Client: I have a 75-residue minibinder against an HxlR family transcriptional regulator from Actinomycetes.

The starting design: SNALLALTKLTYIMFAEEIRQELGEKSEKRFQKRAAALFKKYGDKPLSDDEFIKLFGELLGLFEKAFEEWEAENN

The target: MSDYDVFLADCPARTTLEVVGHTWSVVVVVALGNGPLRYGELLDRIGGISNKMLTQTLARLRGNGLLTSADGWHELTGLGRSLLAPVRALAAWAEEHTGELLDARREGQDAQAVGSRGRAGAG

Predicted complex (target, then binder):
Amino acid sequence: MSDYDVFLADCPARTTLEVVGHTWSVVVVVALGNGPLRYGELLDRIGGISNKMLTQTLARLRGNGLLTSADGWHELTGLGRSLLAPVRALAAWAEEHTGELLDARREGQDAQAVGSRGRAGAG
Amino acid sequence: SNALLALTKLTYIMFAEEIRQELGEKSEKRFQKRAAALFKKYGDKPLSDDEFIKLFGELLGLFEKAFEEWEAENN
Repeated sequence: MSDYDVFLADCPARTTLEVVGHTWSVVVVVALGNGPLRYGELLDRIGGISNKMLTQTLARLRGNGLLTSADGWHELTGLGRSLLAPVRALAAWAEEHTGELLDARREGQDAQAVGSRGRAGAG
Repeated sequence: SNALLALTKLTYIMFAEEIRQELGEKSEKRFQKRAAALFKKYGDKPLSDDEFIKLFGELLGLFEKAFEEWEAENN
């Protein structure tokens, strides 16, 4: 059993990864996870999002078949809802490995500091 | 959830590195200072879904602002 197909251009999972890689799309998908919302509710709930960006993100998700819009409500399709599990899996991975990631970054930065200022806590 | 907070922190780490590589250390430090203030508002407790979309969106906004400010300063 090979995971090679996930990374091929003709794999449906690659298209999903491209959509998930657009970070505003992830936020909108999560926001709709508990049911349909109106535009104003999305704008209010999603921190930092502009009208332009929300409009563009909704259009992108709709064009990829990840949400539908009807009577002023926006709602995930079955395909759109399926993205919640990959996001949760990535979050779980991050939770499990955050300490390792922070330690690796600190050690890399300490190594750079040692090179410019002598020893500065390089581990 | 703790998982959602961890995802947000991972995203912050990746954004800070991208800002440093693309825009330089000055922009990275400015982004890090603003992001630190943002994380302080939510603390180190599990995030609800509503808190996540608010916090993660604000982090995305700070990331975009770093590029906009750099462009204005250099064009």

How does the design sit?

Consultant: It binds in the model mainly through its first and third helices. On helix 1, A3, A6, L7 and L10 lie along the target's helical stretch from L90 to E95. On helix 3, F52, I53, F56 and L60 cover a largely nonpolar patch formed by target T23, W24, V27, V30 and A31. Salt bridges join binder E17 and E28 to target R105, and binder D50 to target R45. All structures and binding effects here are computed, and none has been checked by experiment.

Client: With that as the baseline, what do E28→Q and F56→V do together?

Consultant: Predicted binding is reduced. Glutamine removes the charge that E28, on helix 2, pairs with target R105, and valine has less reach than the F56 ring resting against target T23 and V27. Either could matter, but the mutant cannot be placed reliably on the target, so its contacts are unknown.

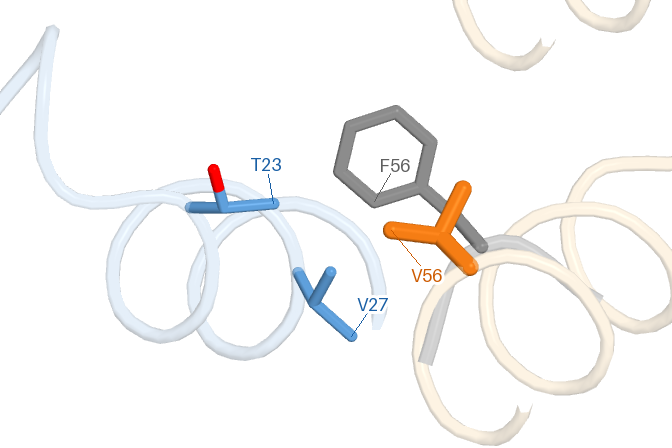
F56→V beside target T23 and V27, with the old side chain gray, the new one orange and target residues blue. Here and below, any dashes link polar atoms that lie close in one sampled model; the discussion ignores those that don't recur across predictions.

Client: What about D49→G with G57→S?

Consultant: This mutant underperforms in silico. Both positions are on helix 3, where D49 grazes target N34 and G57 just reaches target W24, G47 and G48. The mutant's placement is uncertain. Glycine at 49 might loosen the helix, or serine at 57 might crowd a close approach to the target.

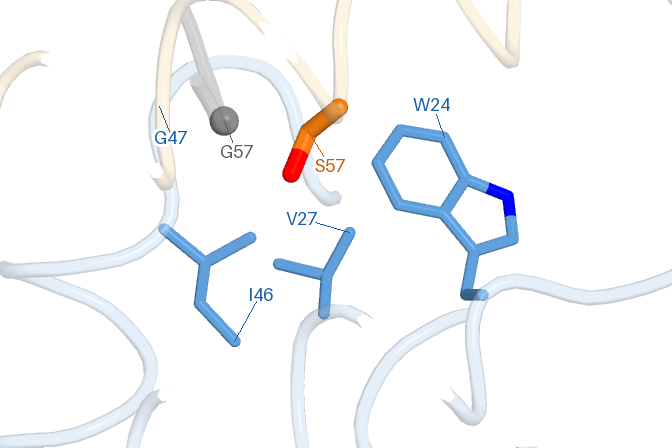
G57→S with target W24, V27, I46 and G47.

Client: And A3→M with G57→L?

Consultant: That is a predicted loss, with no dependable model of the complex. Binder A3 fits against target A91 and E95, and G57 lies by the target's G47 loop. Both replacements add bulk where there may be little room, though neither is tested alone.

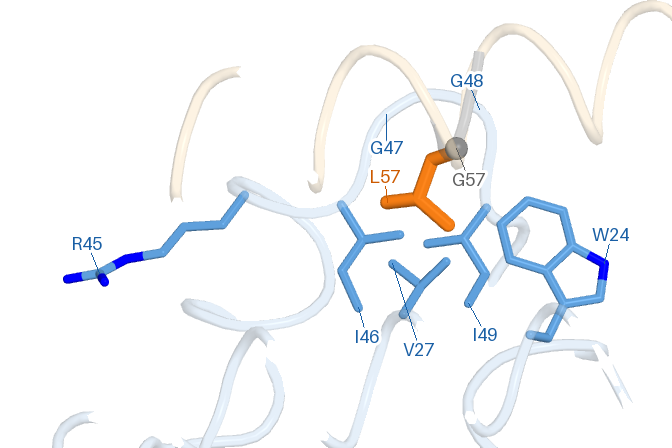
G57→L laid onto the baseline's pose, with target W24, V27 and R45 through I49.

Client: How does D49→T with E64→F fare?

Consultant: Predicted binding is reduced. Binder E64, on helix 3, lies against target W24 and hydrogen-bonds to it, and phenylalanine has no oxygen to accept that bond. Threonine also removes the charge at 49, near target N34. No clear bound arrangement emerges to help separate the effects.

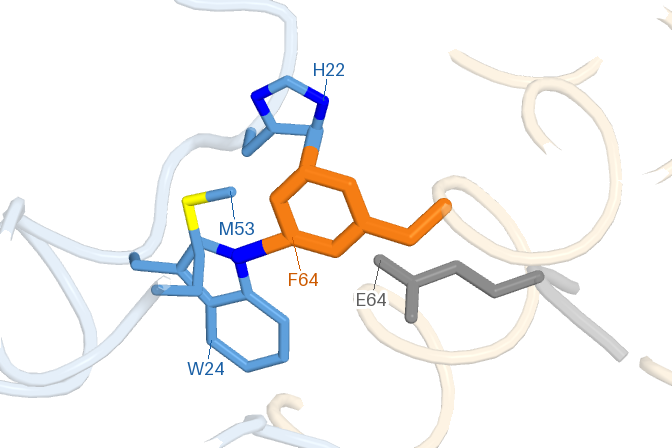
E64→F with target H22, W24 and M53.

Client: What does E64→I do alone?

Consultant: It underperforms in silico, and here the loss belongs to position 64. The new contacts cannot be read with confidence, but isoleucine cannot accept a hydrogen bond from the indole of target W24. I infer that a nonpolar side chain is a poor substitute for that polar partner.

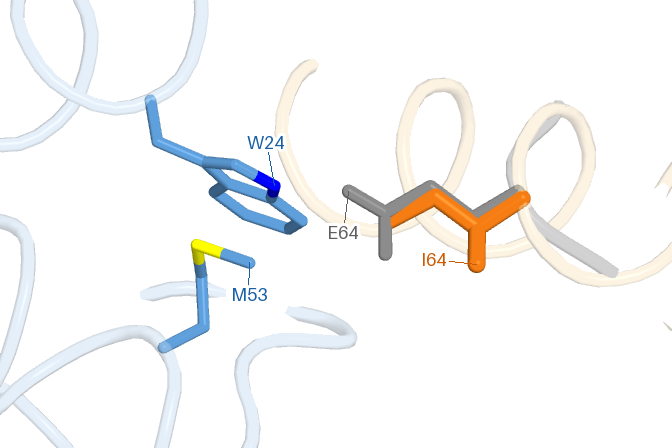
E64→I laid onto the baseline's pose, with target W24 and M53.

Client: And L60→R?

Consultant: The result is a predicted loss, so the starting design remains the baseline. L60 offers target T23 and W24 a compact hydrophobic surface. Arginine would bring a long, charged side chain that is probably costly to bury there, although the mutant has no trustworthy pose to confirm this.

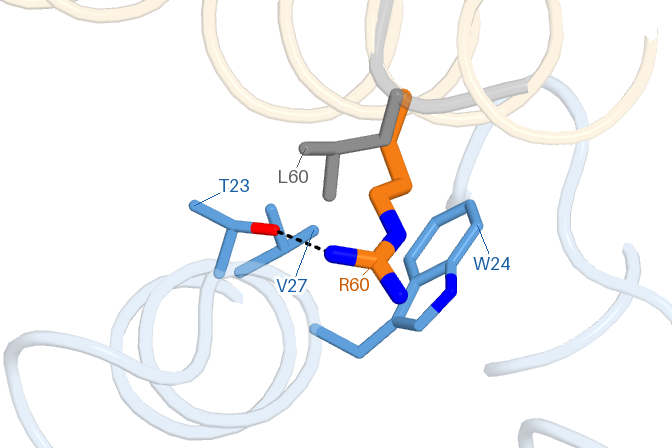
L60→R with target T23, W24 and V27.

Client: What happens with N2→G?

Consultant: Predicted binding is improved, and this mutant becomes the baseline. N2, in the loop before helix 1, leans on target E95, whereas G2 hydrogen-bonds to E95 through its backbone. Glycine's flexibility may let the chain turn to make that bond. Elsewhere, binder E17 and E28 lose their salt bridges to target R105, and binder R20 loses a hydrogen bond to target Q112, so the contacts explain the gain only partly.

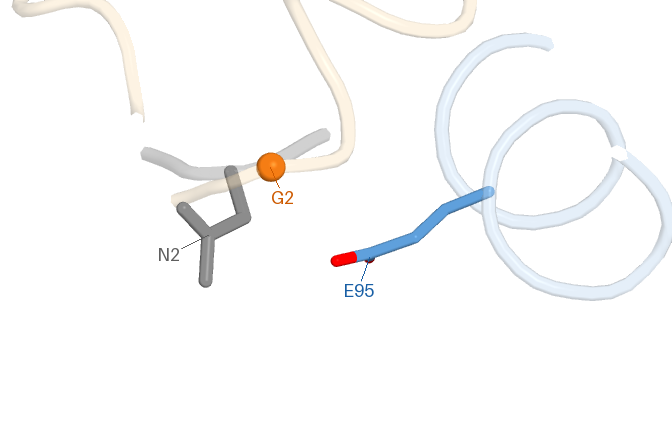
N2→G beside target E95.

Client: How about L60→I?

Consultant: Predicted binding is essentially unchanged, and the baseline keeps L60. Isoleucine meets target T23 and W24 just as leucine does. The two are equally large and both hydrophobic, which suggests that this spot tolerates a change in branching better than it does arginine.

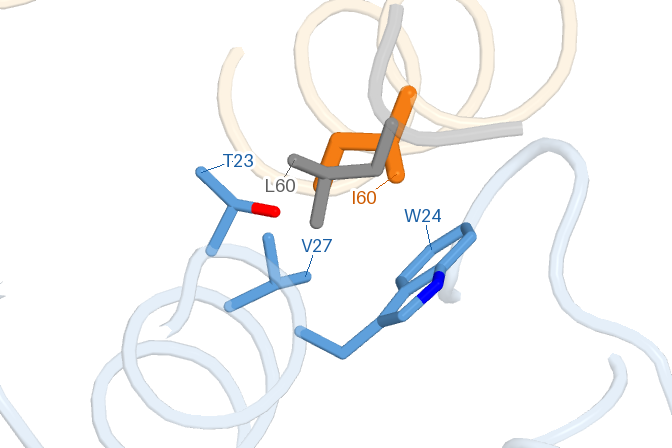
L60→I with target T23, W24 and V27.

Client: What does F56→H give?

Consultant: It gives a predicted gain and is carried forward. Phenylalanine touches target T23 and V27, while histidine keeps only V27, and binder L10 gains contact with target L90. A smaller, more polar ring may let the helices settle a little differently. Smaller size alone may not suffice, since the mutant with valine here underperforms, albeit with a second replacement.

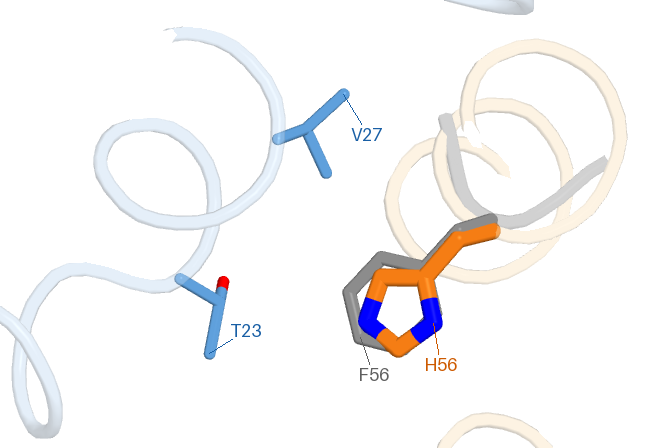
F56→H with target T23 and V27.

Client: And I53→V together with L60→I?

Consultant: The pair outperforms the baseline in silico, and both replacements are kept. Like I53, binder V53 nestles among target V27, V30, A31, R45 and I46 and makes a backbone hydrogen bond with target G47. Binder I60 still meets target T23 and W24, so the contacts do not explain the gain. The neutral result for L60→I points toward the valine, but it comes from a baseline that still has F56, so the credit stays with the pair.

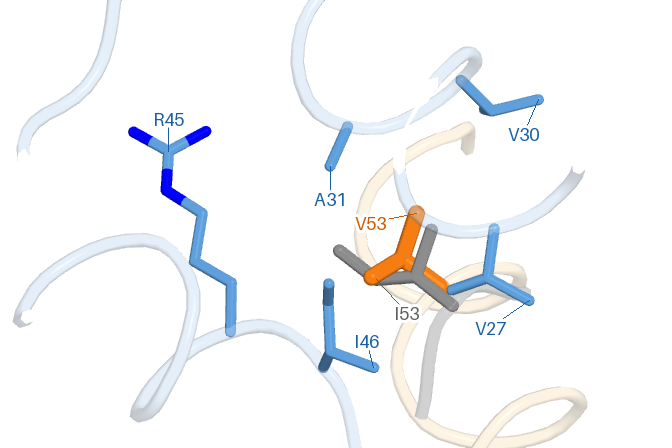
I53→V among target V27, V30, A31, R45 and I46.

Client: What about D49→R?

Consultant: Predicted binding is reduced. In this baseline, D49 rests against target V30. Arginine hydrogen-bonds to the V30 backbone and to target N34, and lies along target G33 and N34, so the new contacts alone would not suggest a loss. Perhaps ordering a long side chain costs too much, or a positive charge is unwelcome on the part of the binder that approaches target R45.

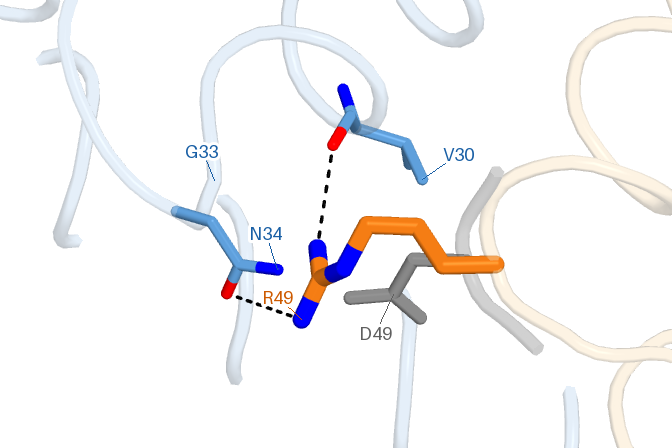
D49→R with target V30, G33 and N34.

Client: How does G2→Y with E64→S fare?

Consultant: It brings a large predicted loss. Tyrosine lies against target E95 but gives up the backbone hydrogen bond made by G2. Serine, much shorter than glutamate, makes no lasting contact with the target, so both the bond and the packing with target W24 disappear. Weakening two separate parts of the interface may explain the size of the loss, but their shares are unknown.

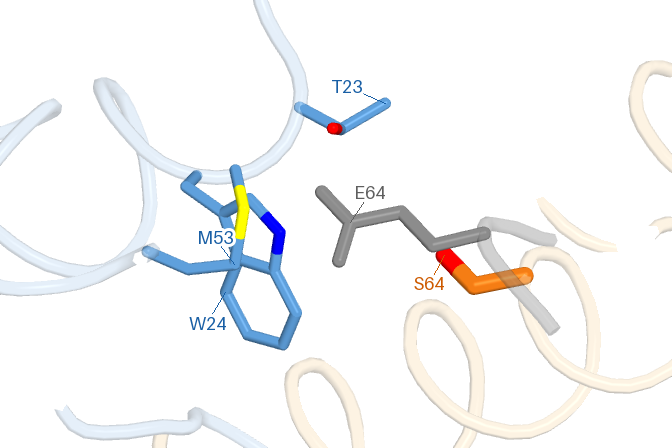
E64→S with target T23, W24 and M53.

Client: And L7→V with K54→D?

Consultant: Predicted binding is greatly reduced, and the mutant has no reliable placement. L7, on helix 1, sits against target L90 and A91, and valine is shorter and less suited to a helix. K54, on helix 3, touches target G47 and hydrogen-bonds to the backbone of target D44. An aspartate side chain could not donate that bond and might be repelled by D44. Either replacement, or both, could be responsible.

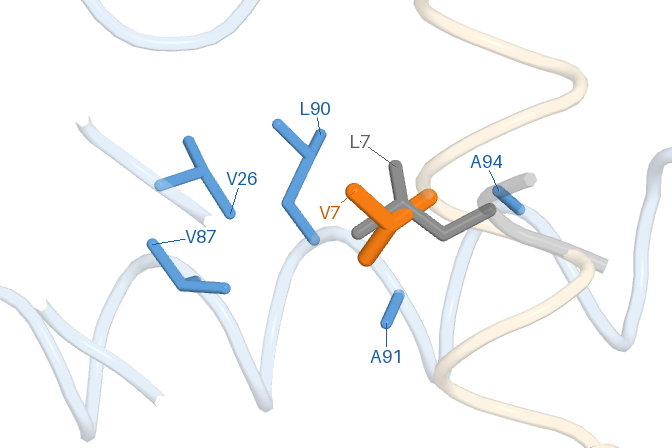
L7→V with target V26, V87, L90, A91 and A94.

Client: What do L55→M and G61→Y do?

Consultant: Together they yield a predicted gain and form the new baseline. Both are on helix 3, where neither leucine nor methionine at 55 holds a contact with the target. G61 only skims target W24 and G48, whereas tyrosine settles against G48. A target glycine leaves its backbone exposed to a flat ring, so this is a plausible source of the gain, though an indirect effect of M55 cannot be excluded.

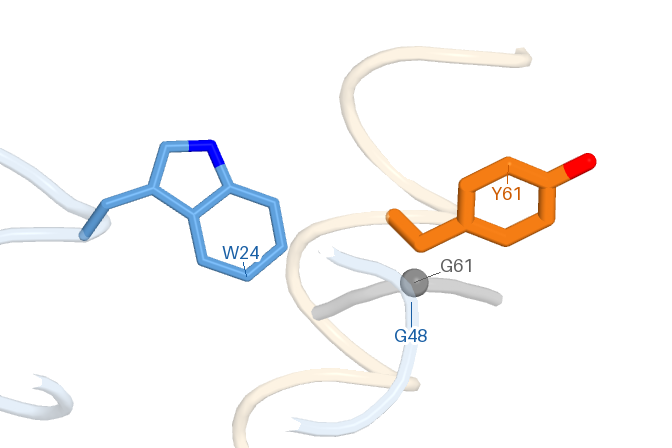
G61→Y with target W24 and G48.

Client: How about Q32→H?

Consultant: Predicted binding is about the same, so Q32 stays. This helix 2 glutamine has no persistent contact with the target, and histidine merely brushes target R105. The position seems too peripheral for this replacement to matter.

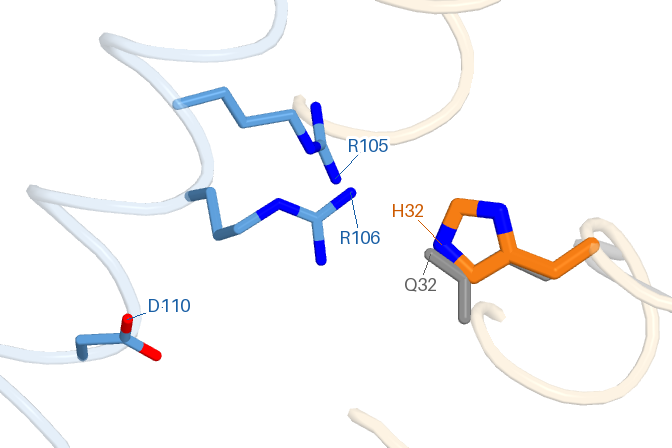
Q32→H with target R105, R106 and D110.

Client: And E64→F on its own?

Consultant: It underperforms in silico. Phenylalanine still lies against target W24, but the hydrogen bond is gone, and binder V53 also loses contact with target I46. Aromatic packing apparently does not make up for glutamate's bond, which fits the isoleucine and serine mutants as well.

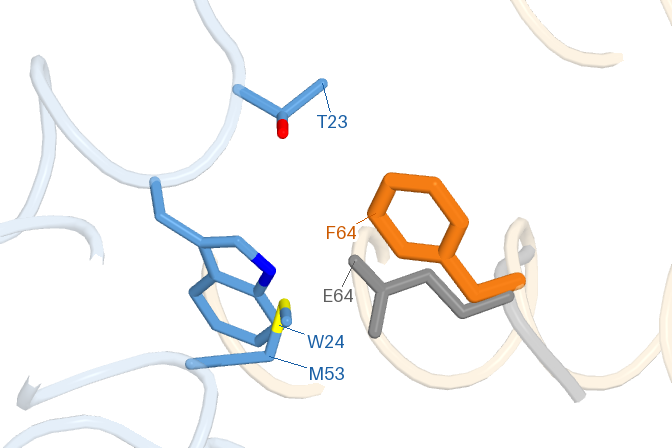
E64→F with target T23, W24 and M53.

Client: Which design ranks best overall?

Consultant: The one carrying N2→G, I53→V, L55→M, F56→H, L60→I and G61→Y. Its predicted binding is far better than the starting design's, and its interface is modelled with confidence. In that model, binder A3 supplies the backbone hydrogen bond to target E95, and binder E17 again pairs with target R105.

Its sequence: SGALLALTKLTYIMFAEEIRQELGEKSEKRFQKRAAALFKKYGDKPLSDDEFVKMHGELIYLFEKAFEEWEAENN

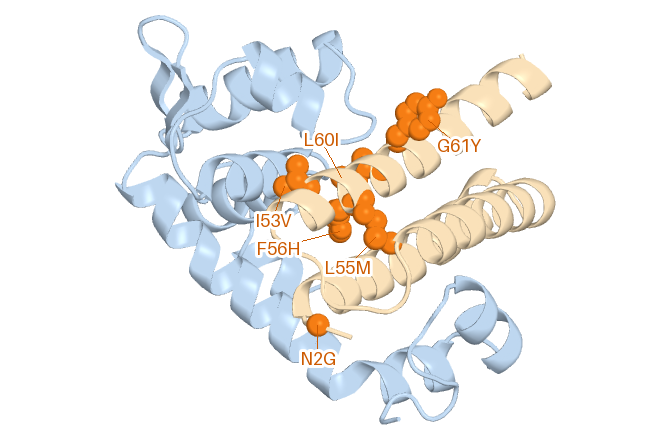
The whole final complex, with the target pale blue, the binder pale orange and the side chains that differ from the start as orange spheres.

Client: So what does this target want from a binder?

Consultant: The predictions favor two helices with closely fitting, mostly nonpolar faces and polar bonds at their edges. On helix 1, small A3 and A6 alongside leucines at 7 and 10 cover the target's L90 to E95 stretch, preceded by a flexible glycine at 2. Binder I13 and E17 engage target R105, though neither is varied here.

On helix 3, they favor valine at 53 in the pocket around target V27, V30 and A31, histidine at 56 against V27, and leucine or isoleucine at 60 against target T23 and W24. Tyrosine at 61, favored together with M55, extends the surface to target G48. The best-supported polar contact is binder E64 with target W24. The best design also keeps binder D50 paired with target R45, K54 bonded to the backbone of target D44, and backbone bonds from V53 and E58 to target G47.

The predictions argue against arginine at 49 or 60 and against nonpolar replacements at 64. With less certainty, because the evidence comes from paired replacements, they also discourage enlarging A3 or G57, shortening L7 or E64, putting tyrosine at 2 and reversing the charge of K54.